# Mutating an antibody Fv against a periplasmic heavy metal sensor

An arginine, flanked by an aspartate and a phenylalanine, meets both chains of the starting Fv on its target, a periplasmic heavy metal sensor from Bacteroidia (possibly one domain of it). All structures and outcomes here come from computational prediction, not from experiment.

Target: MKKILVFVLVTVLAMGSGSAQQRDPGIRLRAEIEGLTNALNLSQEDVAKITPIVTEAQTKQIEAFSKMREEGKLDRFQMHDEITKMRAETDKKLKEVLTPEQGAKLDAHRKKQAQDKAKKMQGQ

Starting Fv: VH: EVQLVQSGAEVKKPGSSVKVSCKASGYTYTRYRIHWVRQAPGQSLEWIGYIEISSGETDYNQKFKNRATLTVDNPTNTAYMELSSLRSEDTAFYYCVNPLIDKSYWGQGTLVTVSS VL: DIQLTQSPSTLSASVGDRVTITCRASESVTQFPVDFLTWFQQKPGKAPKLLMYAASFLASGVPSRFSGSGSGTEFTLTISSLQPDDFATYYCQQLYETPSSFGQGTKVEVK

Numbering is sequential along each chain. Fv residues are marked VH or VL, and unmarked residues belong to the target. Each variant is built on and compared with the reference, the best design so far.

## VL Y96W

VL Y96W leaves predicted binding about the same and is not kept. The backbone hydrogen bond to His80 persists, while the larger ring trades Lys117 for contact with His80.

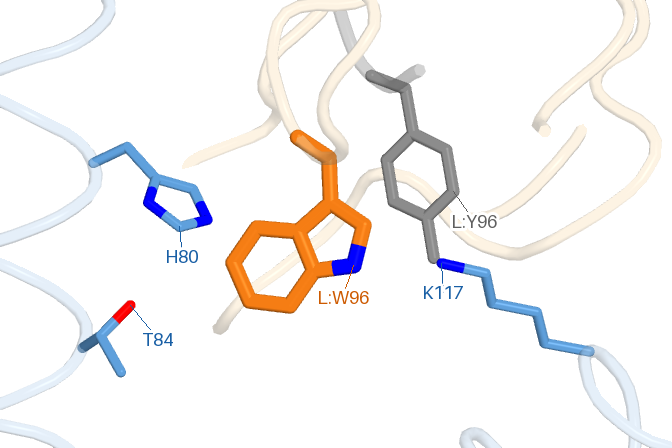
VL Y96W with His80, Thr84 and Lys117, showing the old side chain in gray, the new in orange and target residues in blue. Dashes in these pictures mark polar contacts in a single prediction; some don't hold up in repeat predictions, and the text doesn't count them.

## VH R33N

VH R33N comes out level in the prediction, so the reference stands. In CDR-H1, the arginine's contact with Gln78 gives way to a hydrogen bond from the shorter asparagine to Asp75, apparently an even exchange.

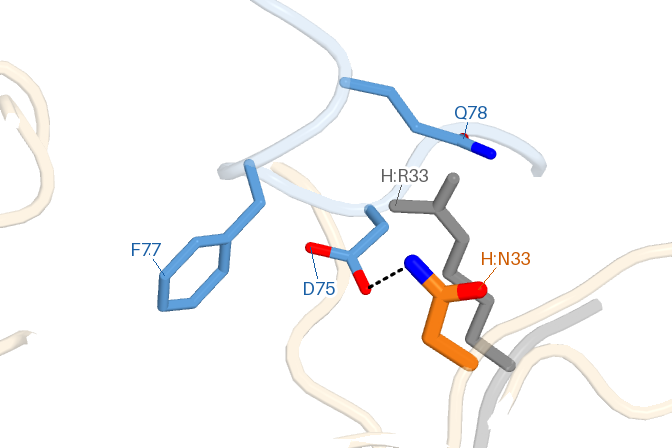
VH R33N with Asp75, Phe77 and Gln78.

## VL Y53M + L95K

VL Y53M + L95K is a far poorer predicted binder. Framework VL Tyr53 lies against Phe65 in the reference, and VL Leu95 of CDR-L3 against Arg76 and Phe77. The variant has no reliable pose. Losing an aromatic partner for Phe65 and placing a positive charge beside Arg76 are both plausible causes.

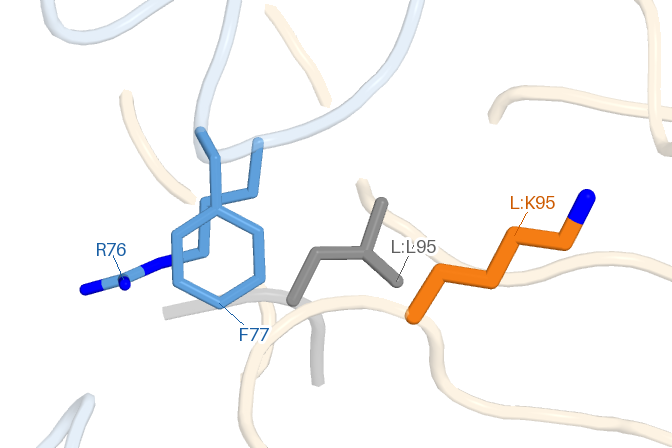
VL L95K with Arg76 and Phe77.

## VL Q31Y + V34I

VL Q31Y + V34I is predicted to bind better and becomes the reference. In CDR-L1, VL Gln31 touches Ile83 and Arg87, whereas the tyrosine reaches His80, Thr84 and Gln113. VL Ile34 keeps the valine's hydrophobic partners, Phe65 and Ile83, but leaves Gln61. The pose shifts, and VH Ile101 gains a backbone hydrogen bond with Leu74. Larger side chains may cover this helical surface better, though neither mutation can be credited alone.

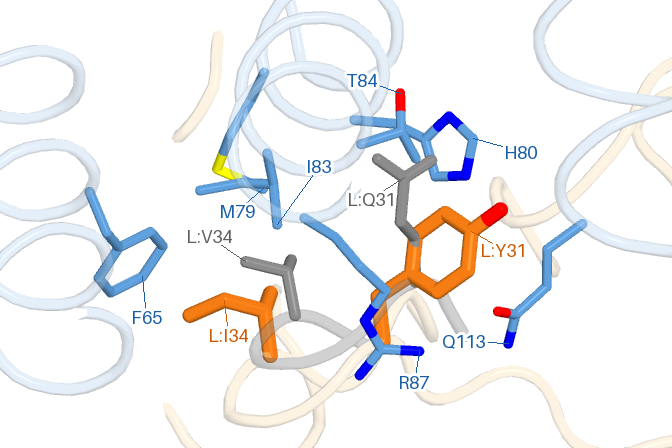
VL Q31Y + V34I with nearby residues including Phe65, His80, Ile83 and Thr84.

## VH P99I + VL Y31S

The pair VH P99I + VL Y31S comes out behind in the prediction. At the base of CDR-H3, the isoleucine retains the backbone hydrogen bond with Arg76 and rests against that residue, but loses the proline's contacts with Asp75 and Phe77. VL Ser31 only grazes His80, Ile83 and Arg87, and the pose moves. Either loss of packing could be responsible.

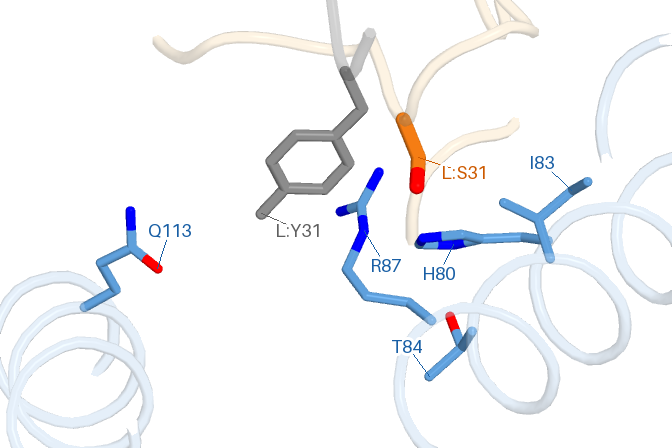
VL Y31S with His80, Ile83, Thr84, Arg87 and Gln113.

## VH R33N on the VL Q31Y + V34I background

On this reference, VH R33N is predicted to bind far worse. The arginine's contact with Gln78 is the same as before, but the variant yields no trustworthy pose, so contacts cannot explain the difference. A mutation tolerated in one background need not be tolerated in another.

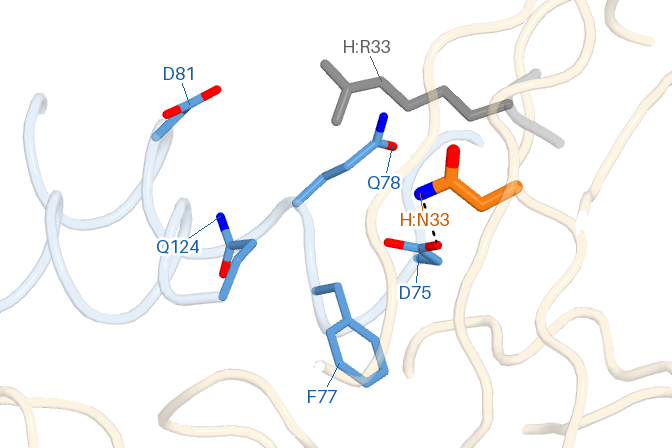
VH R33N with nearby residues including Asp75, Phe77 and Gln78.

## VL F57Y

VL F57Y gives a better predicted binder and is carried forward. The CDR-L2 ring stays against Phe65 and Arg69 and now also reaches Arg23. The added hydroxyl may suit this arginine-rich edge while preserving aromatic packing.

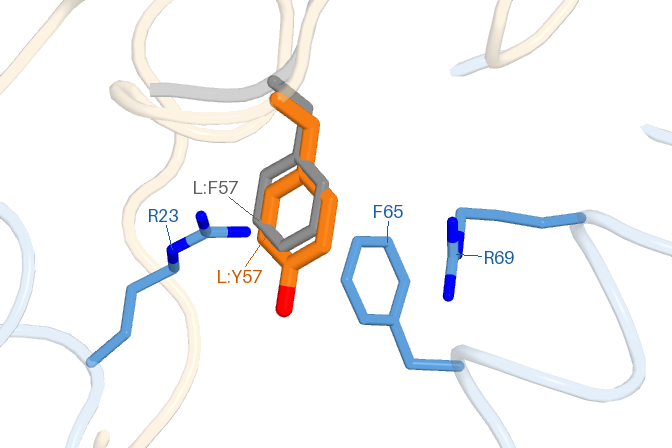
VL F57Y with Arg23, Phe65 and Arg69.

## VH L100Y

With VH L100Y, the Fv is predicted to bind worse. Leucine and tyrosine make the same backbone hydrogen bond to Arg76, and the bulkier ring finds no new partner. The contacts do not account for the decline.

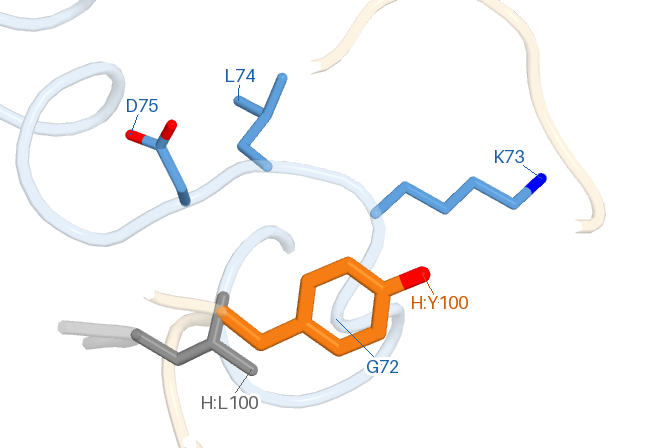
VH L100Y with Gly72, Lys73, Leu74 and Asp75.

## VH R31I

VH R31I falls far behind in the prediction. Neither side chain at this CDR-H1 position holds a steady contact with the target, and Gln78 merely passes from VH Arg33 to VH Tyr32. An indirect effect on loop shape or charge is possible, but the size of the loss is unexplained.

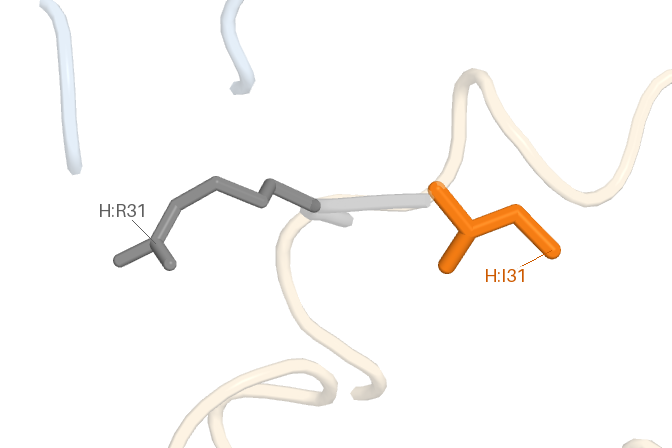
VH R31I, with the old binder laid onto the new pose and no target residue close enough to draw.

## VH P99E

VH P99E is predicted to bind far better and becomes the reference. The proline's contacts with Asp75 and Phe77 and its backbone bond with Arg76 are replaced by a salt bridge to Arg76. As the pose shifts, VH Arg33 leaves Gln78 to form a salt bridge with Asp75, and both it and VH Tyr50 meet Phe77. VH His35 loses its hydrogen bond to Asp75. Pairing the two adjacent target charges, which the isoleucine tried earlier cannot help to do directly, probably drives the gain.

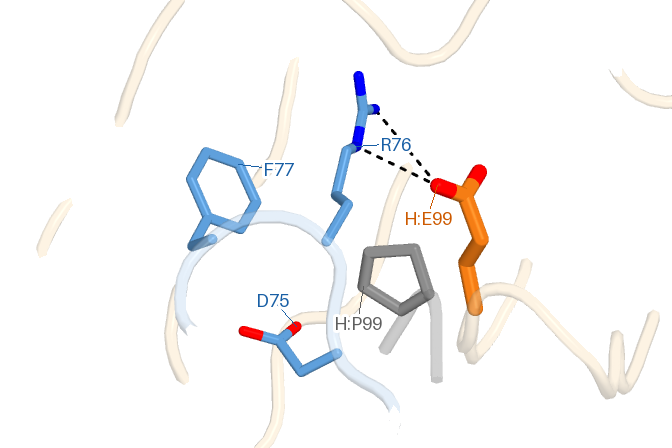
VH P99E with Asp75, Arg76 and Phe77.

## VL A54D

VL A54D makes a much poorer predicted binder. The CDR-L2 alanine sits against Phe65, and with aspartate the pose is uncertain. A carboxylate pressed against that ring would likely shed water without finding a compensating partner.

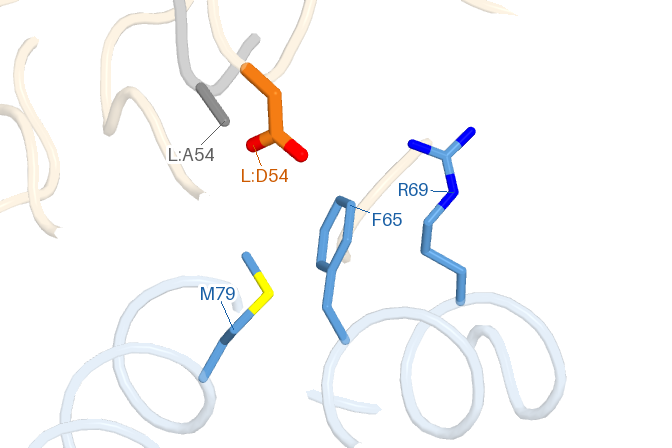
VL A54D with Phe65, Arg69 and Met79.

## VL Y31N + Y53D

The prediction puts VL Y31N + Y53D behind the reference, in which VL Tyr31 lies along His80, Ile83 and Arg87 and hydrogen-bonds to Thr84. The asparagine hydrogen-bonds to His80, Thr84 and Arg87. VL Asp53 forms a salt bridge with Arg76 but gives up the tyrosine's contact with Phe65 and hydrogen bond to Arg69. In the shifted pose, VH Ile101 loses its packing against Leu74, Asp75 and Arg76. The new polar bonds seem not to repay the lost packing, although the two mutations cannot be separated.

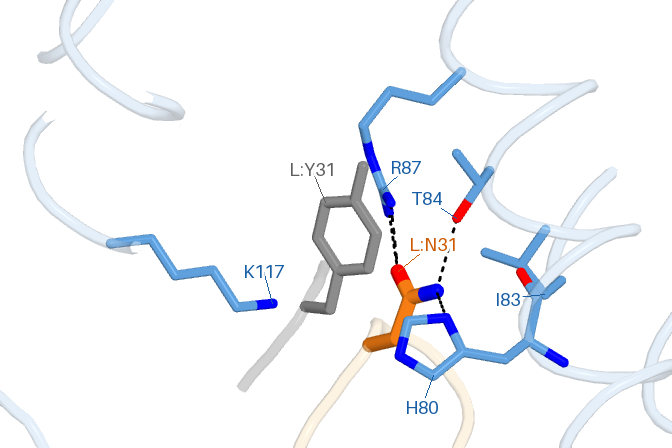
VL Y31N with His80, Ile83, Thr84, Arg87 and Lys117.

## VL L95A + Y96F

VL L95A + Y96F is a poorer predicted binder. The alanine still touches Arg76 and adds Phe77, while the phenylalanine keeps the backbone bond to His80 and leans against it. The pose shifts, however, and VH Arg33 and VH Tyr50 lose Phe77. That rearrangement may be the cost, whichever mutation causes it.

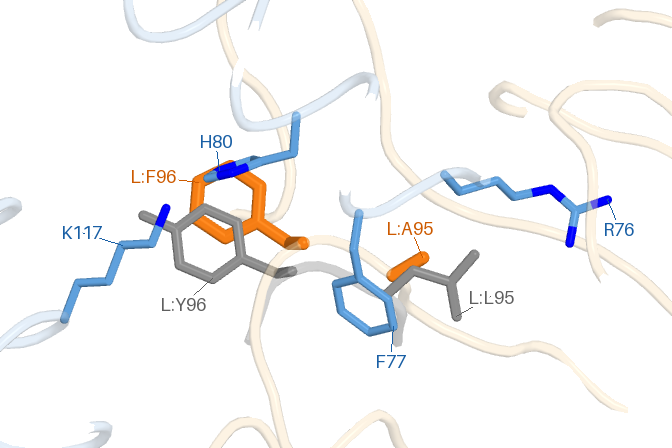
VL L95A + Y96F with Arg76, Phe77, His80 and Lys117.

## VH Y50R

VH Y50R is predicted to bind much worse. The CDR-H2 arginine touches Phe77, as the tyrosine does, and VH Asp102 loses Leu74. These small changes explain little, though a ring may suit Phe77 better than another positive charge near VH Arg33.

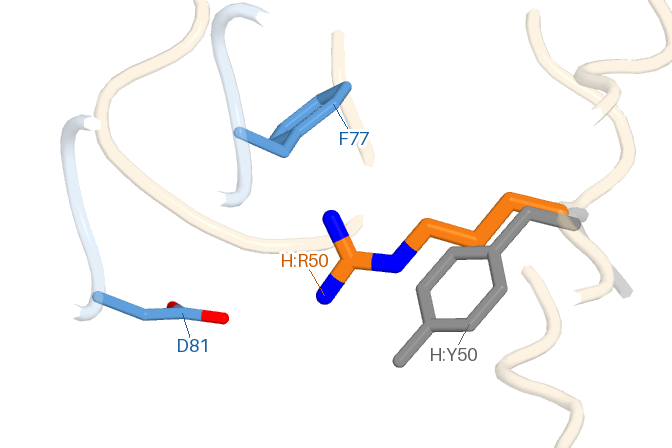
VH Y50R with Phe77 and Asp81, the old binder laid onto the new pose.

## What the predictions favor

The best design carries VH P99E and VL Q31Y + V34I + F57Y. It comes out far ahead of the start in the prediction, with a confidently modelled interface.

Final Fv: VH: EVQLVQSGAEVKKPGSSVKVSCKASGYTYTRYRIHWVRQAPGQSLEWIGYIEISSGETDYNQKFKNRATLTVDNPTNTAYMELSSLRSEDTAFYYCVNELIDKSYWGQGTLVTVSS VL: DIQLTQSPSTLSASVGDRVTITCRASESVTYFPIDFLTWFQQKPGKAPKLLMYAASYLASGVPSRFSGSGSGTEFTLTISSLQPDDFATYYCQQLYETPSSFGQGTKVEVK

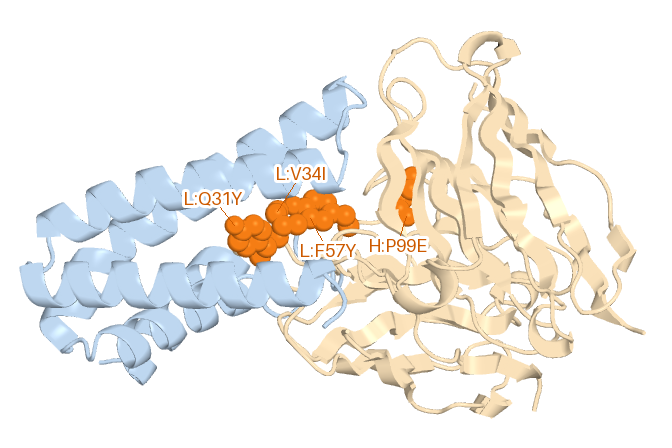
The final complex, with the target in pale blue, the Fv in pale orange and side chains that differ from the start as orange spheres.

At the target's Asp75–Phe77 loop, the predictions favor complementary charges with an adjacent ring: VH Glu99 for Arg76, VH Arg33 for Asp75 and VH Tyr50 for Phe77. VH Leu100 and VH Ile101 add aliphatic cover around Leu74.

On the helices, they favor aromatic and nonpolar side chains. VL Ile34, VL Tyr53, VL Ala54 and VL Tyr57 surround Phe65, while VL Tyr31 and VL Phe36 cover His80 and Ile83. VL Phe32 against Leu29 and Val54, and the salt bridges from VL Asp35 to Arg28 and VL Glu27 to Lys120, persist from the start but are untested.

The predictions disfavor aspartate at VL 54, arginine at VH 50, tyrosine at VH 100 and removal of VH Arg33 in the VL Q31Y + V34I background. VH Arg31 is also worth keeping despite its lack of steady contacts. Paired mutations caution, less directly, against shrinking VL Tyr31 or replacing VL Tyr53 or VL Leu95, even when new polar bonds appear.